Q: What are the target and the starting design, and how do they fit together?

A: The target is a CBF/NF-Y/archaeal histone domain-containing protein from an Omnitrophica bacterium, possibly just one domain of it.

Target sequence: MSGINWDDKAKDIFDKVISNLPQFHRTIAEKLVKESAENLARDRNSSIVQEKDLVAAFFKEVPPAFKEMMRRLFNKLGIEYEE

Starting 94-residue minibinder: MKEYVDNLGKKLPRLMDEANKHPDPKSLPEQEKLIYKAYLYLKKMSRYVELIESGKVGEKEKRKMEREIRKYARKFEKTLRKADKILDKVIANQ

The predicted pose of the binder on its target:
Amino acid sequence: MSGINWDDKAKDIFDKVISNLPQFHRTIAEKLVKESAENLARDRNSSIVQEKDLVAAFFKEVPPAFKEMMRRLFNKLGIEYEE
Amino acid sequence: MKEYVDNLGKKLPRLMDEANKHPDPKSLPEQEKLIYKAYLYLKKMSRYVELIESGKVGEKEKRKMEREIRKYARKFEKTLRKADKILDKVIANQ
């Protein structure tokens, strides 16, 4: 049985984003974005989720209707991303 | 098709914003289930739109993807109607 660990910075960023989301948005982020970030790390043969996996997961999992809110939140929290 | 999916998709964040204004612990588990389900349908539709917009798919495959989009659009709207009914009851009971 293997788990995947999170880099401290990646975990702090994810927690920070979650704490700044309204209730129903938090549920989606915890179920989809977390899983997607872990899968992206596994796809690059890593046992550790890094910040780049998390940011990529957000852009992958968020439909257009939600992307502007996501960008504003990232900017507010000082999270760097490439579109 | 992109405009259709984008306009349809706006219904979900609008519902979520309204639901967040009227918290109800009794309804929360079912509301979360329906919102999550609708989100997954929207995500599937958005992925098909991205592929169509990429210009890398042939005309036959594009038509297949458009049929899939319409299928998921029906499921999305049905799921939203269920969530709206719950929200309406919550608001009426406040």

All structures and binding outcomes here are computed, with no experiment behind them. The binder's first two helices cover a largely nonpolar target surface running from Phe24 past Ile28 and Leu32 to Pro63, Ala65 and Phe66. Binder Lys43 and Arg47 form salt bridges with target Glu61.

Q: Does L40K make this a better or a worse binder?

A: Neither; predicted binding stays comparable. Binder Leu40 in helix 2 rests against target Leu32, while lysine makes no steady contact, so that packing seems dispensable. The starting design remains the parent sequence, which only improvements replace.

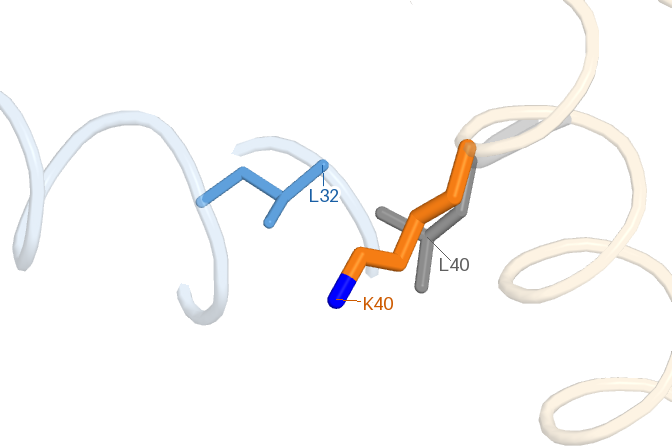
L40K beside target Leu32, with the old side chain gray, the new one orange and the target blue. Only one of the repeated predictions is pictured each time, with dashes for its possible hydrogen bonds; the discussion ignores those that don't recur across predictions.

Q: Does the L12P/N20D mutant lose affinity?

A: Yes, predicted affinity falls. In helix 1, Leu12 meets target Phe66, and Asn20 meets target Pro22 and Phe24. The mutant has no reliable placement. Proline may disrupt the helix, but the two mutations cannot be judged separately.

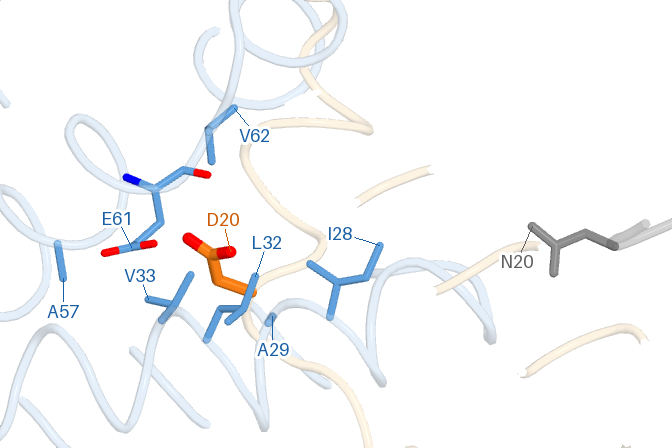
N20D, with the mutant laid onto the earlier pose and target Ile28, Leu32 and Glu61 among the residues drawn.

Q: Does Y39Q compromise binding?

A: Yes, severely, by prediction. Tyr39 in helix 2 lies among target Ile28, Leu32, Pro63 and Phe66 and hydrogen-bonds to the target's Glu61 backbone. With glutamine the docking becomes uncertain, probably because a flexible polar chain fills this greasy site poorly.

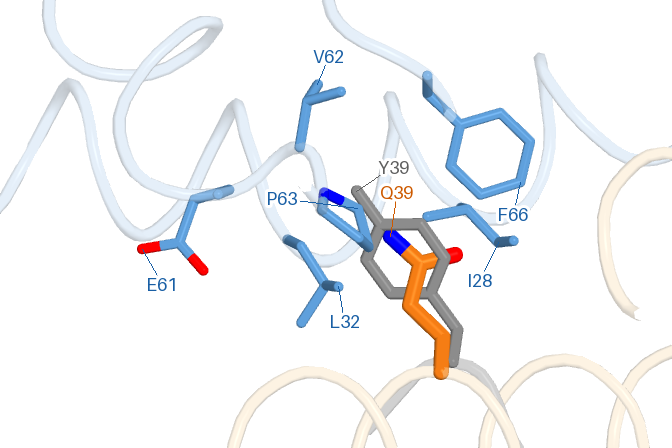
Y39Q among target Ile28, Leu32, Pro63 and Phe66.

Q: Is the N20R mutant stronger or weaker than the parent sequence?

A: Much stronger, as modelled. Arginine keeps asparagine's contacts with target Pro22 and Phe24 and adds Gln23, although binder Met16 loses target Ile28. Its length may help it lie along this loop. N20R joins the parent sequence.

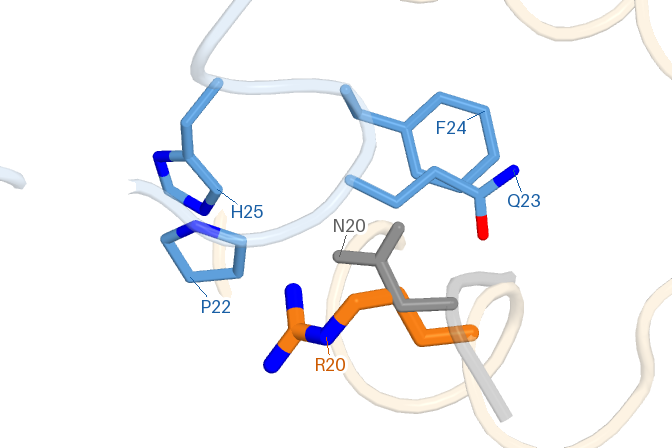
N20R beside target Pro22, Gln23, Phe24 and His25.

Q: Is E32N positive, negative or null for affinity?

A: Negative, in the prediction. Both side chains at this helix 2 position touch target Phe24, and binder Tyr36 gains target Ile28. The contacts do not explain the loss, though asparagine has less reach.

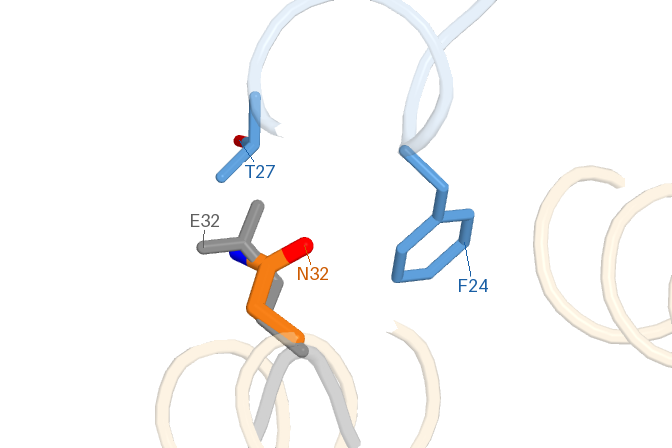
E32N near target Phe24 and Thr27.

Q: Does S46I leave binding intact?

A: No, predicted binding is badly impaired. Ser46 in helix 2 only grazes target Pro63 and Pro64, and isoleucine leaves the complex without a dependable arrangement. There may be too little room for it.

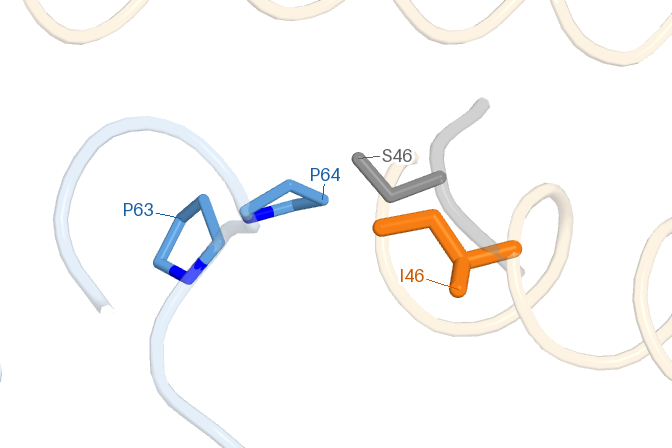
S46I beside target Pro63 and Pro64.

Q: Is the binder better or worse with S46T?

A: Worse, as computed. Threonine presses against target Pro64, which serine merely brushes, yet the added contact brings no benefit. Both larger, branched replacements do harm, suggesting this position should stay small.

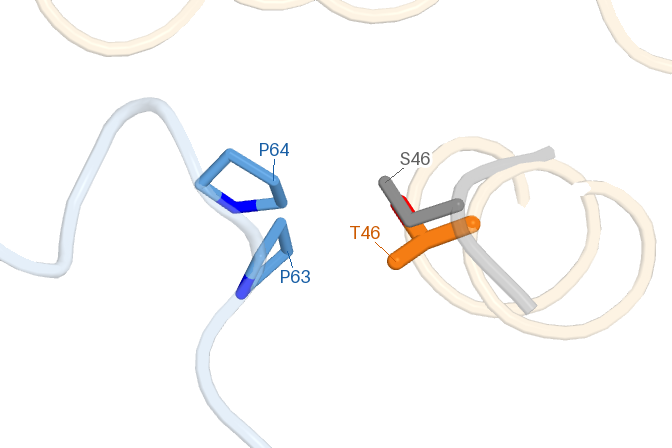
S46T beside target Pro63 and Pro64.

Q: Does G9Y cost affinity?

A: Yes, a large loss is predicted. Gly9 in helix 1 sits just within reach of target Ala65, and with tyrosine no convincing binding mode emerges. The ring probably crowds a close approach.

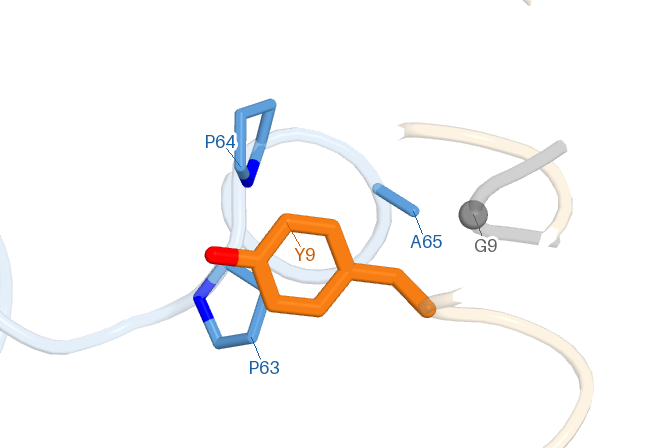
G9Y near target Pro63, Pro64 and Ala65.

Q: Does P13L/Y39F compromise binding?

A: No, it is a predicted improvement. Leu13 keeps proline's contacts with target Ala65 and Phe66, and Phe39 keeps tyrosine's packing without its hydrogen bond. Binder Leu42 gains target Phe66, while Arg20 loosens from target Pro22 and Gln23. Leucine may steady helix 1 and phenylalanine may suit the nonpolar site, but neither can be credited alone. Both enter the parent sequence.

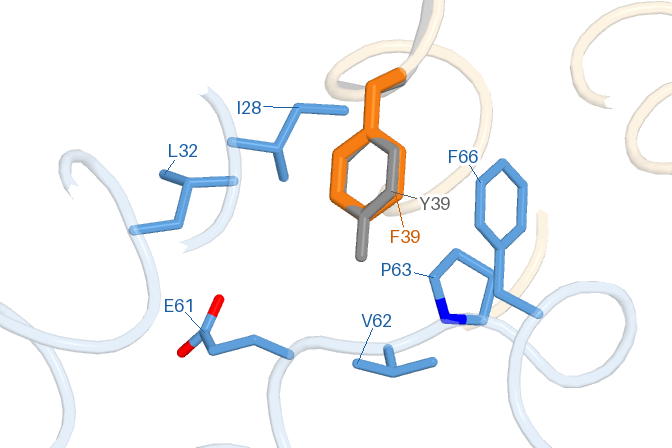
Y39F among target Ile28, Leu32, Pro63 and Phe66.

Q: Which describes the Q31E mutant, stronger or weaker?

A: Far weaker, by prediction. Gln31 in helix 2 lies against target Phe24; glutamate holds no steady contact, though binder Arg20 regains target Pro22. The two side chains are similar in size, so a negative charge beside the ring is the likely problem.

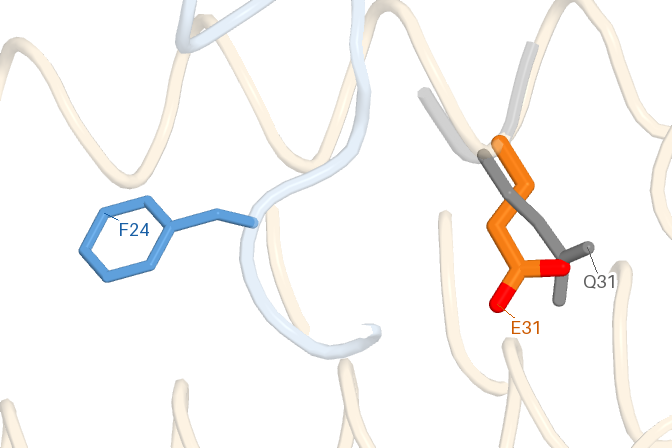
Q31E beside target Phe24.

Q: How does K10A rate for affinity?

A: Null, as modelled. Lysine and alanine at this helix 1 position both scarcely reach target Ala65, so the side chain seems to contribute little. Lys10 stays.

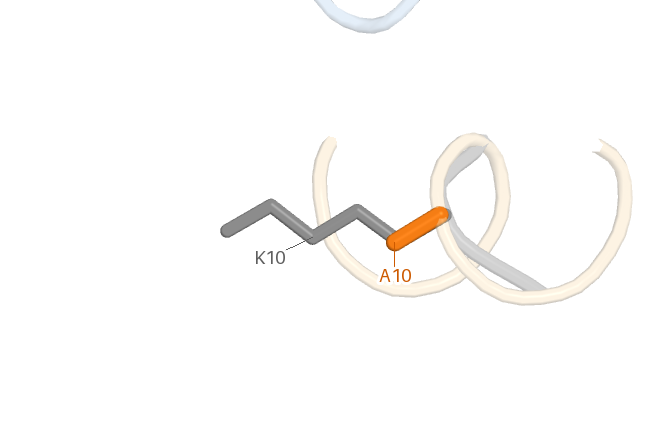
K10A, with no target residue close enough to be drawn.

Q: Does binding stay intact with F39I?

A: No, it is predicted to suffer. Isoleucine retains target Ile28 and Phe66 but loses Leu32 and Pro63. Among other shifts, binder Leu42 leaves target Phe66 and binder Glu32 loses a hydrogen bond to target Thr27. Being hydrophobic is apparently insufficient without a ring's breadth.

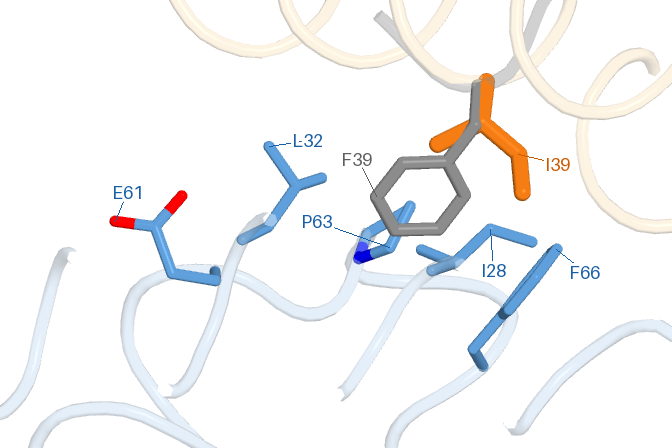
F39I among target Ile28, Leu32, Pro63 and Phe66.

Q: Does Y36F make the binder better or worse?

A: Neither; the two are comparable in prediction. Either ring at this helix 2 position contacts target Ile28, Lys31 and Leu32, so the hydroxyl looks unnecessary. Tyr36 stays.

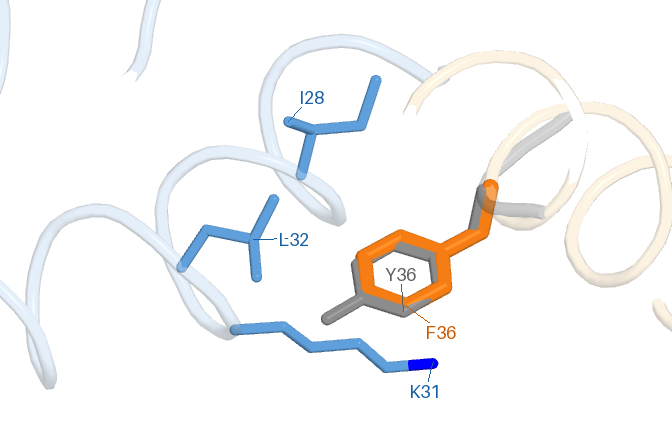
Y36F against target Ile28, Lys31 and Leu32.

Q: Does the K43V mutant lose affinity?

A: Yes, computed affinity drops. Lys43 in helix 2 touches target Pro63 and forms a salt bridge with Glu61, whereas valine keeps only the proline contact. Binder Arg47 pairs with target Glu61 instead and binder Asp6 hydrogen-bonds to the target's Ala65 backbone, but these apparently fail to compensate.

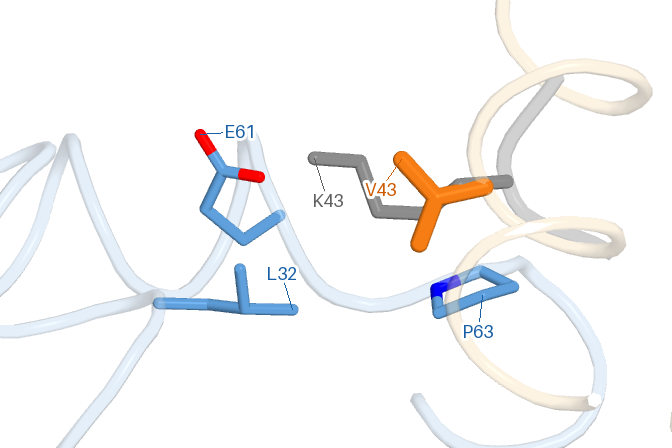
K43V near target Leu32, Glu61 and Pro63.

Q: Does E32K compromise binding?

A: Yes, according to the prediction. Lysine still touches target Phe24 but loses the hydrogen bond that binder Glu32 makes to target Thr27. Its inability to accept such a bond, or its reversed charge, may be responsible.

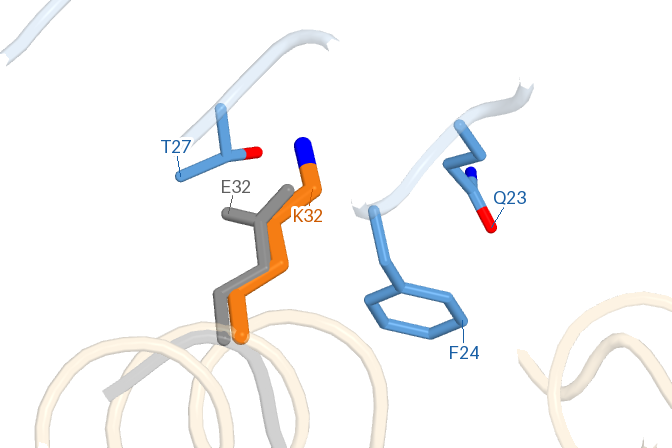
E32K near target Gln23, Phe24 and Thr27.

Q: Is D6W/M16Y stronger or weaker than the parent sequence?

A: Much weaker, as predicted. In helix 1, Asp6 skims target Pro64 and Ala65, while Met16 nestles among target Phe24, His25 and Phe66. The mutant cannot be placed with confidence. Crowding by either new ring is plausible.

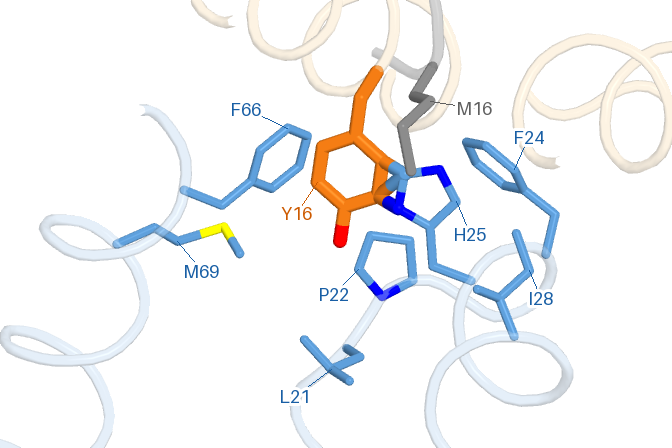
M16Y among target Phe24, His25, Ile28 and Phe66.

Q: Is E32Q positive, negative or null?

A: Null, by prediction. Glutamine trades the hydrogen bond to target Thr27 for one to the target's Phe24 backbone and packs against both residues. Alongside asparagine and lysine, this suggests that glutamate's length and an accepting oxygen matter more than its negative charge. Glu32 stays.

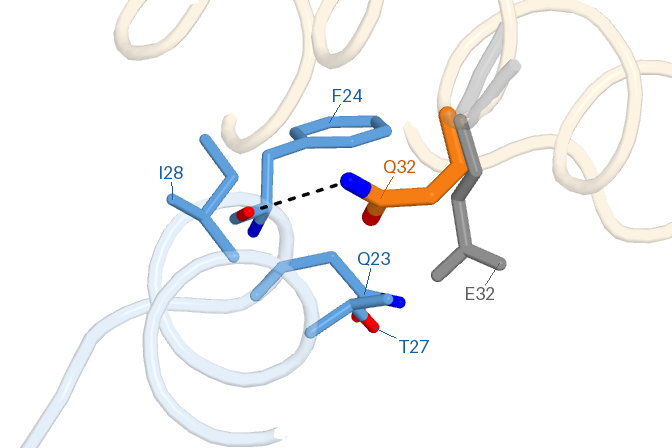
E32Q near target Gln23, Phe24, Thr27 and Ile28.

Q: Does L13F/R20D leave binding intact?

A: No, modelled binding is greatly impaired. Phe13 keeps target Phe66 but swaps Ala65 for His25 and Met69. Where Arg20 only brushes the target's loop, Asp20 contacts Pro22 and hydrogen-bonds to the Gln23 backbone. These added contacts do not explain the decline, and neither mutation is isolated.

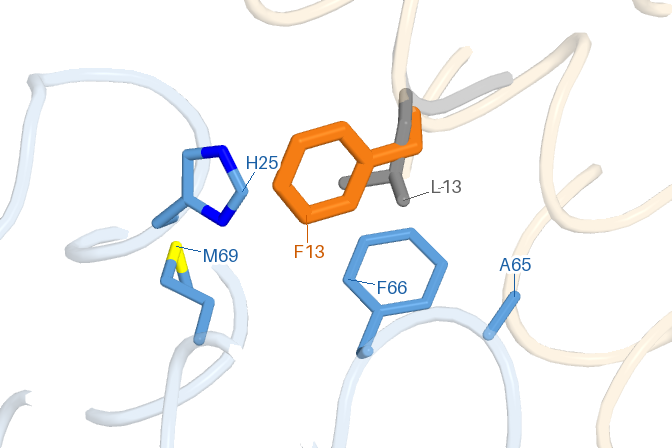
L13F near target His25, Ala65, Phe66 and Met69.

Q: Does D6F make this a better or a worse binder?

A: A better one, by prediction. Phenylalanine lies against target Pro64 and Ala65, which aspartate hardly reaches, probably covering nonpolar surface that suits a ring better than a charge. D6F joins the parent sequence.

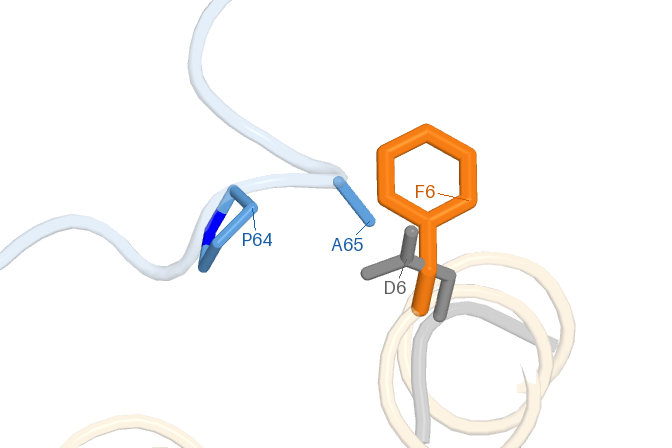
D6F beside target Pro64 and Ala65.

Q: Which design comes out best overall?

A: The one carrying D6F/P13L/N20R/Y39F. It has a confidently modelled interface and is predicted to bind far better than the start.

Final sequence: MKEYVFNLGKKLLRLMDEARKHPDPKSLPEQEKLIYKAFLYLKKMSRYVELIESGKVGEKEKRKMEREIRKYARKFEKTLRKADKILDKVIANQ

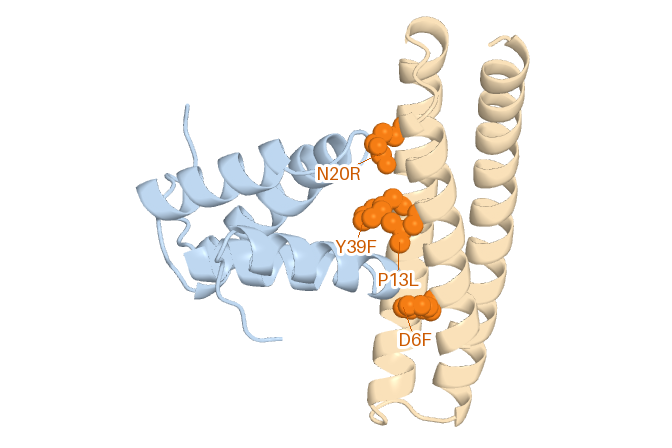
The whole final complex, with the target pale blue, the binder pale orange and the changed side chains as orange spheres.

Q: What does this target want from a binder?

A: The predictions favor nonpolar cover over two neighboring areas. Around target Pro63 to Phe66, the binder supplies Phe6, Leu12, Leu13 and Leu42, plus an aromatic ring at 39 that also reaches target Ile28 and Leu32. Around target Phe24, it supplies Met16, Ala19, Leu28, Ile35 and a neutral Gln31.

At the margins, they favor glutamate or glutamine at binder position 32, lysine at 43 facing target Glu61, and arginine over asparagine at 20, although Arg20 has no steady contact in the final design. Binder positions 10, 36 and 40 tolerate the replacements tried.

They disfavor bulk at binder positions 9 and 46, negative charge at 31, and giving up the ring at 39. Pro12, Asp20, Trp6, Tyr16 and Phe13 appear only in weaker double mutants, so each is suspect without being individually to blame.